# Editing a nanobody against a Carboxydocella methyltransferase domain-containing protein

Target sequence: MAAVKSLLLLEPLFQREKVRRVLDYGAGTLRNTRYLLNRGYTVYITDLPAQLEKVAGQARTSGVKGILAVDELEDTSLCLDLVTCNFVFNIIEDEREKQRLLSNVWRNLRPGGLFLLDVAYRRPGSGRNTLTEEEIEARVIPAGFSRVAVICRGQTLTVLFRRVPLVATKMVS

Starting nanobody: QVQLVETGGGLVQPGGSLRLSCTASGFISNIQGMTWYRQAPGKQRELVAVILVIDGTTNYTDSVRGRFTISRDNTKNMVYLQMNSLKPEDTAVYYCNVPQYNSWGQGTQVTVSS

Here is the predicted structure of the unmutated complex.
């Protein structure tokens, strides 16, 4: 699974950044969640309500710290160290839903926290559900992030972002 | 808590120009960027242009690159989209957006027809 490979590749960086508290955004069947728990992270999960209903029992017995639907995340500020989003962003077709995801991620990361994004890579003539690095960055950077690293592996593009700390500005009315 | 109002849409012939404006009000500190999206009838919204606040960096979707220009007036909290060489394919409702706060305007209609 490409998401597991990106986590393995970047775990030395997570250790240097003292990552402890993680949100698995689009947790699905909990594959990445269980991996993170086994590595000793504190893990929150989010997904659509219907998916969370299917996995809530397994999540609780695996030791997940919190289970929040995407709409519940709009009202939270969890001050997380890392959010992972593996093959979710590229399958969301609605730009308002992409925006909602980014806002949820930004609000729930601490300043300087990390956002790991895996997507299927778009090539000229590619089918649906792929994105280029430029398309990803055009959406993510203006939402309050800066790019840390880009890794292209086969048909998977991994981009690591950092939540930009708030910059003090003069109040403008 | 950012409120957005788009203006400047209208009917124009192919090859013509329009300038859209977006006025932002409410809490506007800490905004890293502003964007324009558009939505044609029966289609999903698509990203058109981005401007970053800190350094003015811009980016555009391929179909408008070279024809559209996004710009910002920091003194008036306004963002503009200058649309030149308009084509019928540019017909859409255009929306201004502040991605960081998931804030959208009501949109302004642009119609390009002969």
């Amino acid at each position: 699974m490409a998401a597991v490979k990106s986590l393995l590749l970047l775990e030395p960086l997570f250790q240097r950044e003292k990552v402890r508290r993680v949100l698995d955004y689009g947790a699905g069947t909990l594959r990445n969640t269980r991996y993170l728990l086994n590595r000793g992270y504190t893990v929150y999960i989010t997904d659509l309500p219907a998916q969370l209903e299917k996995v809530a029992g397994q999540a609780r017995t695996s030791g997940v710290k919190g289970i929040l639907a995407v709409d519940e995340l709009e009202d939270t500020s969890l001050c997380l160290d890392l959010v992972t989003c593996n093959f979710v962003f590229n399958i969301i077709e609605d730009e308002r839903e992409k925006q909602r995801l980014l806002s949820n991620v930004w609000r729930n990361l601490r300043p300087g926290g990390l956002f790991l994004l895996d997507v299927a890579y778009r090539r000229p003539g590619s089918g649906r559900n792929t994105l280029t690095e430029e398309e990803i960055e055009a959406r993510v950077i203006p939402a309050g992030f800066s790019r840390v690293a880009v890794i292209c592996r086969g048909q998977t593009l991994t981009v690591l972002f950092r939540r930009v700390p708030l910059v003090a500005t003069k109040m403008v009315s | 808590q950012v409120q957005l109002v788009e203006t400047g849409g209208g009917l124009v012939q192919p090859g013509g120009s329009l300038r859209l404006s977006c006025t932002a009000s409410g809490f506007i500190s800490n905004i890293q960027g502003m964007t324009w999206y558009r939505q044609a009838p029966g289609k999903q919204r698509e990203l058109v242009a981005v401007i970053l606040v800190i350094d003015g960096t811009t980016n555009y979707t391929d179909s408008v690159r070279g024809r559209f220009t996004i710009s910002r007036d920091n003194t008036k909290n306004m963002v503009y989209l200058q649309m030149n060489s308009l084509k019928p394919e540019d017909t859409a409702v255009y929306y201004c957006n502040v991605p960081q706060y998931n804030s959208w305007g009501q949109g302004t209609q642009v119609t390009v027809s002969s």

The site on the target, a methyltransferase domain-containing protein from Carboxydocella, comprised a largely polar helical stretch (E95 to W106), a second helical stretch ending in the nonpolar I141, P142 and A143, and loop residues including G144 and the C-terminal tail. The starting nanobody surrounded target P142 with residues from all three CDRs, while its framework met target E95 and R96.

Both chains are numbered sequentially, without an antibody scheme, and every edit was to the binder. All structures and outcomes were computed, and none was measured experimentally.

## Trial 1: F27L and G33Y

Together, the CDR1 edits F27L and G33Y were predicted to weaken binding greatly. Binder F27 had made no consistent target contact, and G33 had only grazed target P142. The variant could not be placed reliably. A tyrosine ring may not have fitted where glycine sat, although the two edits were not separated.

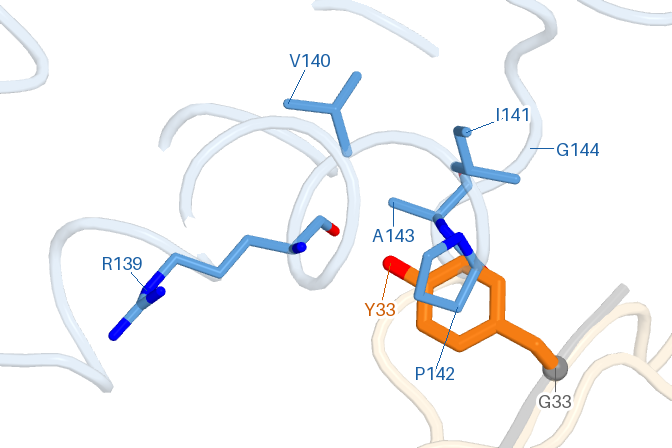
G33Y beside target I141, P142 and A143, with the old side chain gray, the new one orange and target residues blue. Only one of the repeated predictions is pictured each time, with dashes for its possible hydrogen bonds; some don't hold up in repeat predictions, and the text doesn't count them.

## Trial 2: S29D and L52D

The pair S29D and L52D underperformed the starting design severely in silico. Binder S29 had brushed target T169, while L52 in CDR2 had rested against target I141 and P142. No dependable complex emerged, plausibly because a carboxylate loses water on that nonpolar patch without gaining a partner.

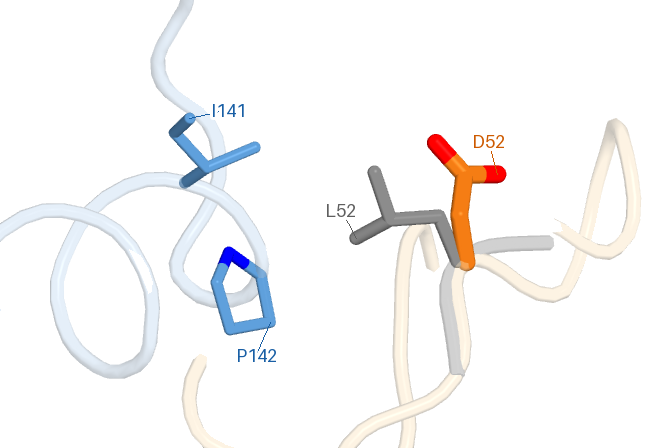
L52D near target I141 and P142.

## Trial 3: Q32V

Predicted binding improved with Q32V, and this variant became the current lead. Like the glutamine before it, the CDR1 valine lay against target G144, where a compact nonpolar group may have fitted better. Elsewhere, binder N97 gained a hydrogen bond to target Q99, and binder Y37 lost one to target E95.

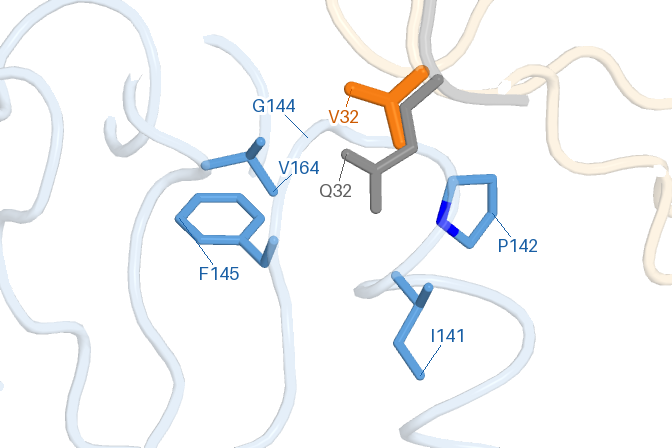
Q32V with target P142, G144 and V164.

## Trial 4: V50I and N97D

Combining V50I with N97D sharply reduced predicted binding. Binder V50 in CDR2 had touched target P142, and N97 in CDR3 had hydrogen-bonded to target Q99. The variant had no convincing placement. Isoleucine adds bulk and aspartate lacks the amide's hydrogen-bond donor, so either could have been responsible.

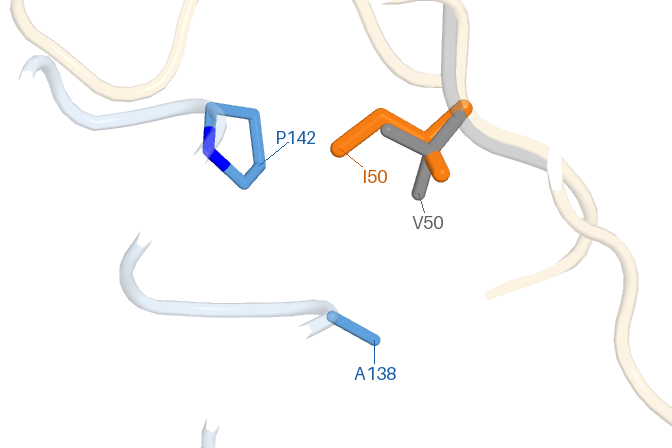
V50I beside target A138 and P142.

## Trial 5: L52P and Y101N

L52P with Y101N was predicted to diminish binding greatly. Binder L52 had covered target I141 and P142, and Y101 in CDR3 had leaned on target W106. The binding mode became uncertain, perhaps because both edits removed nonpolar surface and proline also constrained the backbone.

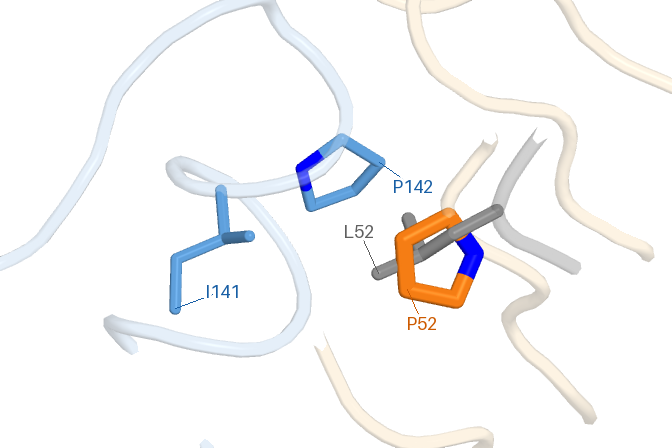
L52P next to target I141 and P142.

## Trial 6: N102D

On its own, N102D underperformed the current lead by a wide margin in silico. The CDR3 asparagine had lain against target Q99, whereas the aspartate variant yielded no reliable complex. The contacts did not explain this, since an acid might have seemed suited to nearby target R96 and R100.

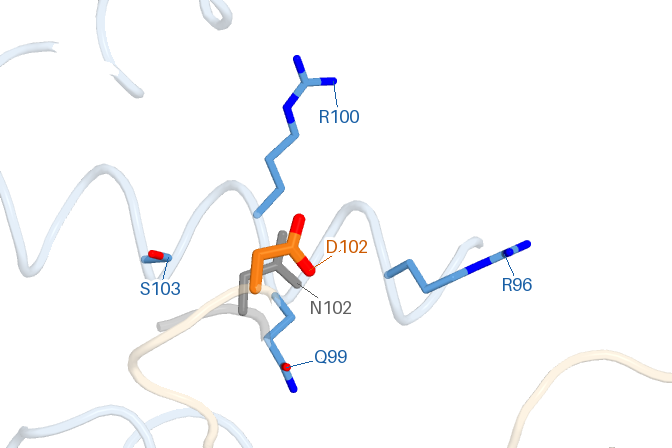
N102D among target R96, Q99, R100 and S103.

## Trial 7: L52W

Predicted binding was much reduced by L52W. Leucine had fitted against target I141 and P142, but with tryptophan the nanobody found no well-defined position. Hydrophobicity alone was apparently insufficient, and the indole may have been too large.

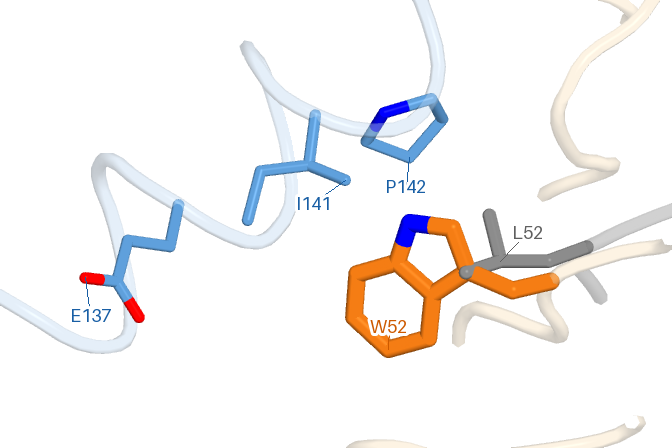
L52W with target E137, I141 and P142.

## Trial 8: P99N and Y101E

Two CDR3 edits, P99N and Y101E, were predicted to weaken binding severely. Binder P99 had nestled among target Q99, P142 and A143, with binder Y101 against target W106. No trustworthy arrangement remained. Exchanging either ring for a polar side chain could have cost close packing.

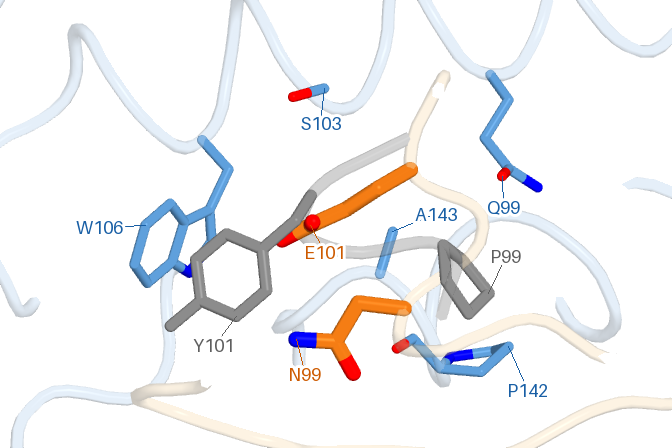
P99N and Y101E near target Q99, W106, P142 and A143.

## Trial 9: N30G and V53I

The variant carrying N30G and V53I outperformed the current lead in silico, and both edits were kept. Binder position 30 traded a glancing contact with target V167 for equally faint ones with target L166 and M171. Binder position 53 had no persistent contact before or after, so the contacts left the gain unexplained.

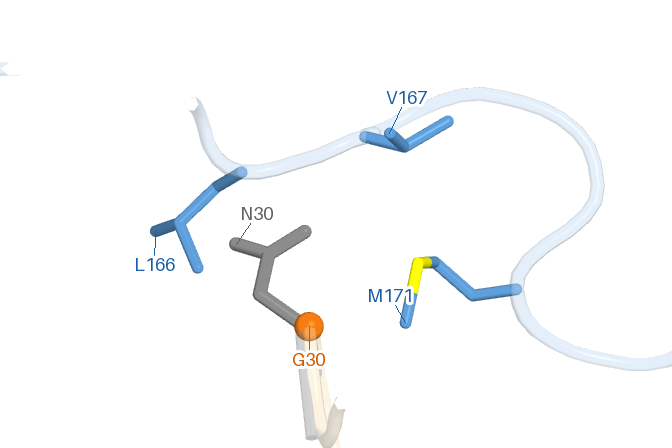
N30G beside target L166, V167 and M171.

## Trial 10: I28T

I28T was predicted to boost binding and was carried forward. The CDR1 isoleucine had scarcely reached target M171, and threonine made no lasting contact. A smaller, more polar residue may have suited this peripheral position, but no new interaction accounted for the result.

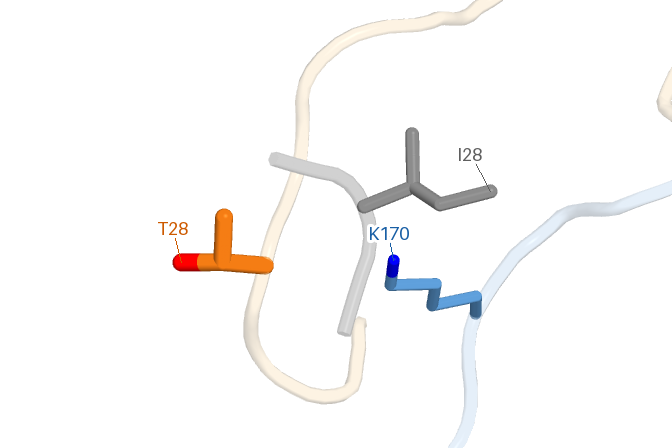
I28T with target K170.

## Trial 11: N97L

N97L reduced predicted binding and was not kept. The hydrogen bond from binder N97 to target Q99 disappeared, and the nanobody bound differently in the model, with leucine just reaching target R39. Leucine's side chain cannot hydrogen-bond, which suggested that the polar link had helped to orient CDR3.

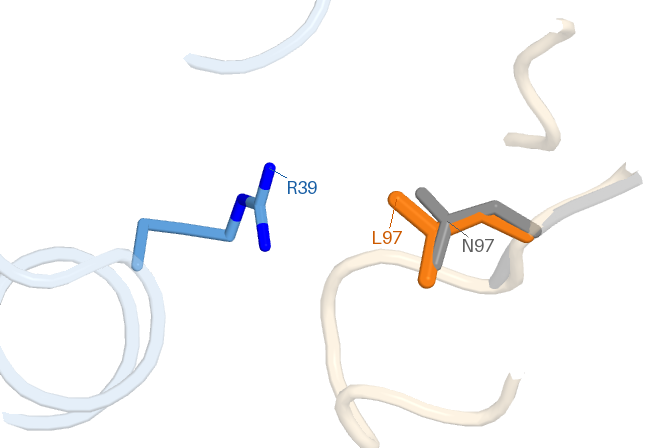
N97L near target R39.

## Trial 12: G33L

With G33L, predicted binding fell steeply. In the current lead, binder G33 formed a backbone-to-backbone hydrogen bond with target P142. The variant sat elsewhere, its leucine skimming target L9 and L10, probably because a side chain obstructed the close approach of the two backbones.

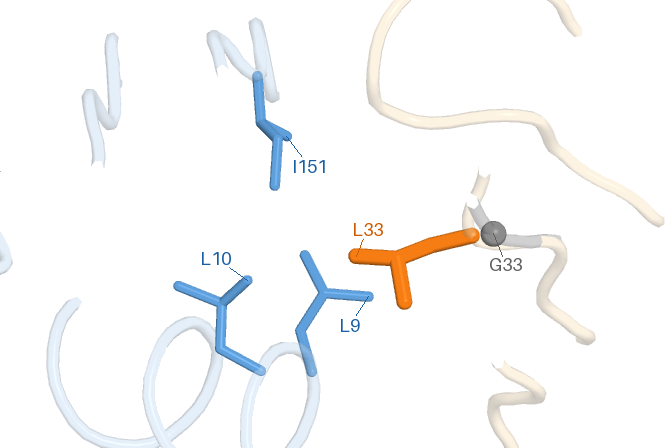
G33L with target L9, L10 and I151.

## Trial 13: G33E

G33E underperformed heavily in silico. Where glycine had allowed the backbone bond to target P142, glutamate gave no credible complex. Aromatic, aliphatic and acidic replacements had now all appeared in much poorer variants, pointing to lack of space as the shared problem.

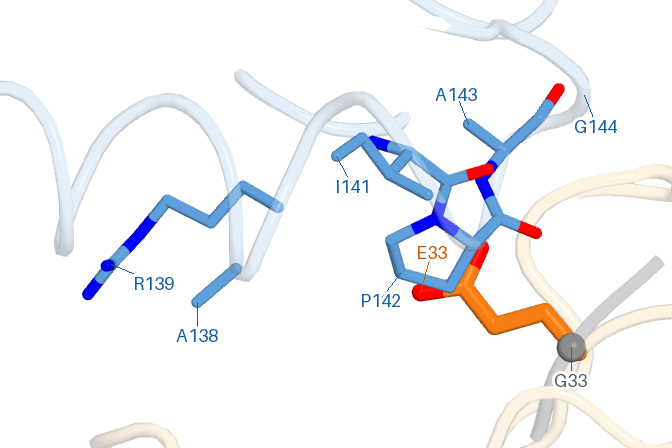
G33E beside target R139, P142 and G144.

## Trial 14: V32L

V32L was predicted to diminish binding drastically. Binder V32 had been tucked against target P142, G144 and L166, and the leucine variant could not be positioned with confidence. Because the longer glutamine had been accommodated, shape seemed the likelier cause: leucine carries its bulky nonpolar fork farther out than valine.

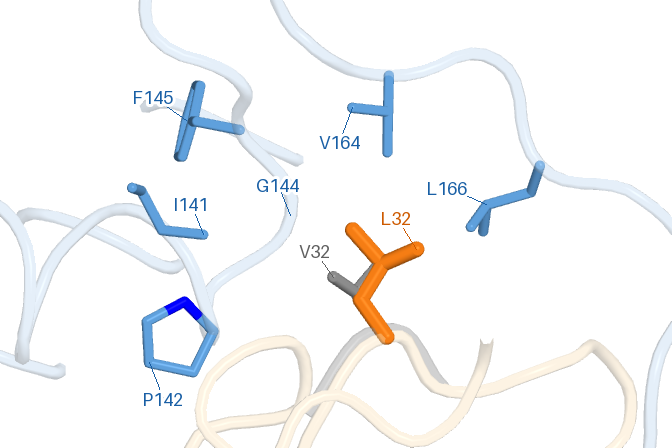
V32L among target P142, G144 and L166.

## Trial 15: L52F and P99R

Introducing L52F and P99R greatly reduced predicted binding. Both original residues had flanked target P142, and without them the interface was unresolved. An aromatic ring or a long charged chain could each have crowded this patch.

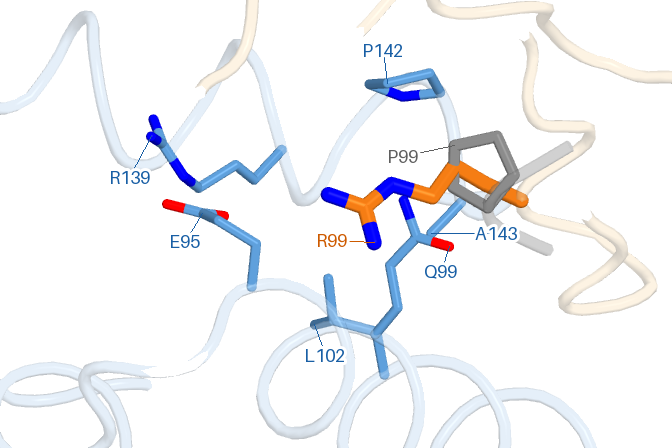
P99R with target Q99, R139, P142 and A143.

## Trial 16: L52I and N97T

L52I and N97T together were predicted to strengthen binding, and both entered the current lead. Isoleucine retained the contacts with target I141 and P142, and threonine preserved the hydrogen bond to target Q99. Binder W104 gained contact with target E95 and a hydrogen bond to target Q99, while binder V32 lost touch with target P142. Similar chemistry in a different shape may have refined the fit, though neither edit could be credited alone.

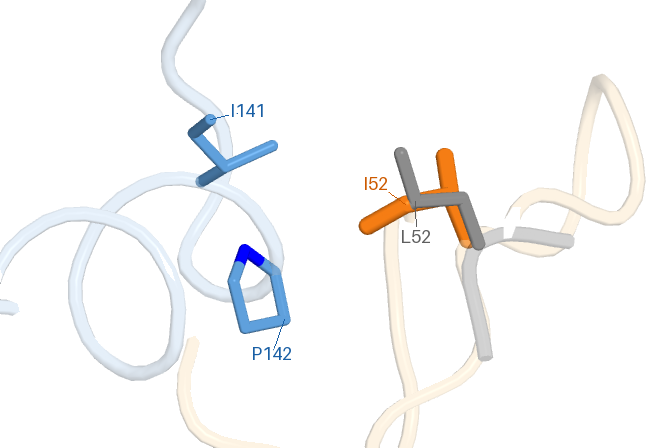
L52I against target I141 and P142.

## Trial 17: S29G

Predicted binding was essentially unchanged by S29G, so serine stayed. Its faint contacts with target L166 and T169 vanished, and binder N77 came to rest on target V172. This CDR1 side chain appeared to contribute little.

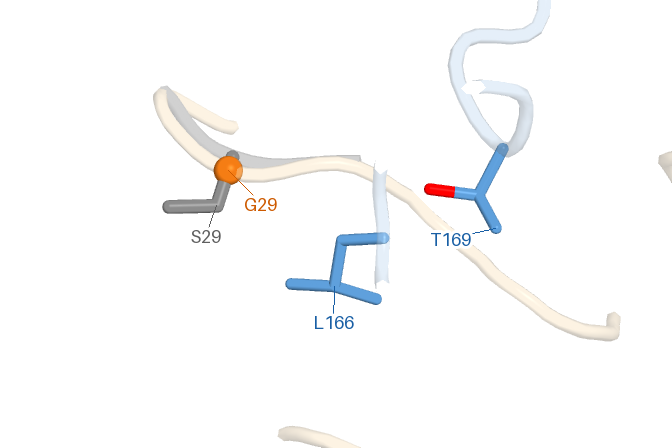
S29G near target L166 and T169.

## Trial 18: P99I

P99I underperformed the current lead markedly in silico. Proline had bridged target Q99, P142 and A143, whereas isoleucine left the complex poorly defined. Since a nonpolar substitute fared as badly as the variants containing asparagine or arginine, proline's compact ring or backbone constraint probably mattered.

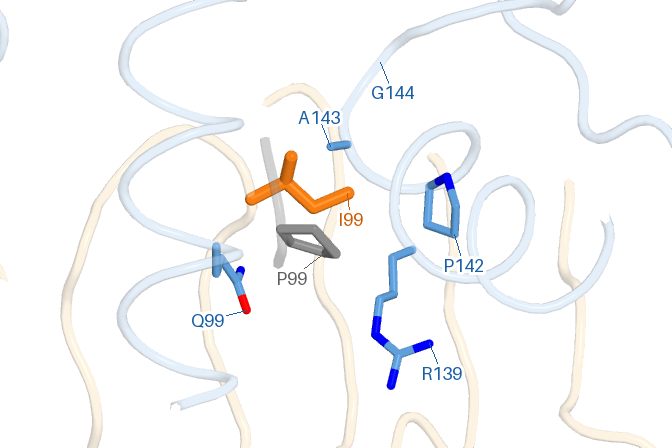
P99I beside target Q99, P142 and A143.

## The design with I28T, N30G, Q32V, L52I, V53I and N97T

The best design overall came from trial 16. It far outperformed the starting nanobody in silico, and its interface was predicted with confidence.

Final sequence: QVQLVETGGGLVQPGGSLRLSCTASGFTSGIVGMTWYRQAPGKQRELVAVIIIIDGTTNYTDSVRGRFTISRDNTKNMVYLQMNSLKPEDTAVYYCTVPQYNSWGQGTQVTVSS

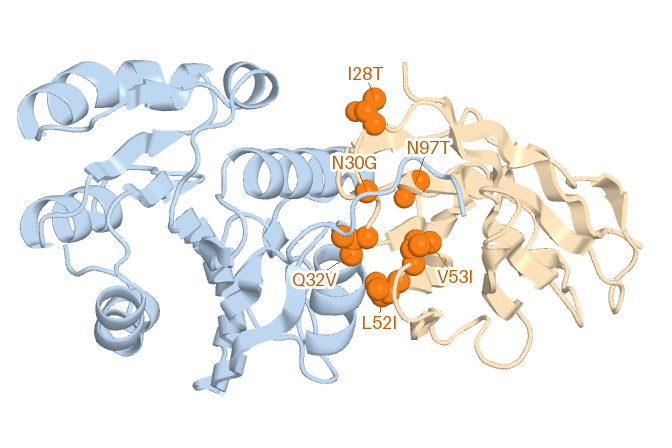
The whole final complex, with the target pale blue, the binder pale orange and side chains that differ from the start as orange spheres.

## What the predictions favored

The predictions favored a close fit around target I141 to G144. On the binder, this meant valine at 32, glycine at 33 for the backbone hydrogen bond, isoleucine or leucine at 52 and proline at 99, with T35 and V50 also touching target P142.

Along the polar helix, they favored a small hydrogen-bonding residue, threonine or asparagine, at binder position 97 facing target Q99. Binder N102 and W104 also met target Q99, binder Q100 and Y101 lay against target W106, and binder Y37 hydrogen-bonded to target E95. Binder positions 28 to 30 and 53 made little contact and tolerated change.

The single edits to avoid, as modelled, were leucine at 32 or 97, leucine or glutamate at 33, tryptophan at 52, isoleucine at 99 and aspartate at 102. Every variant that added a charged residue was also predicted to bind far more weakly, although most of these carried a second edit.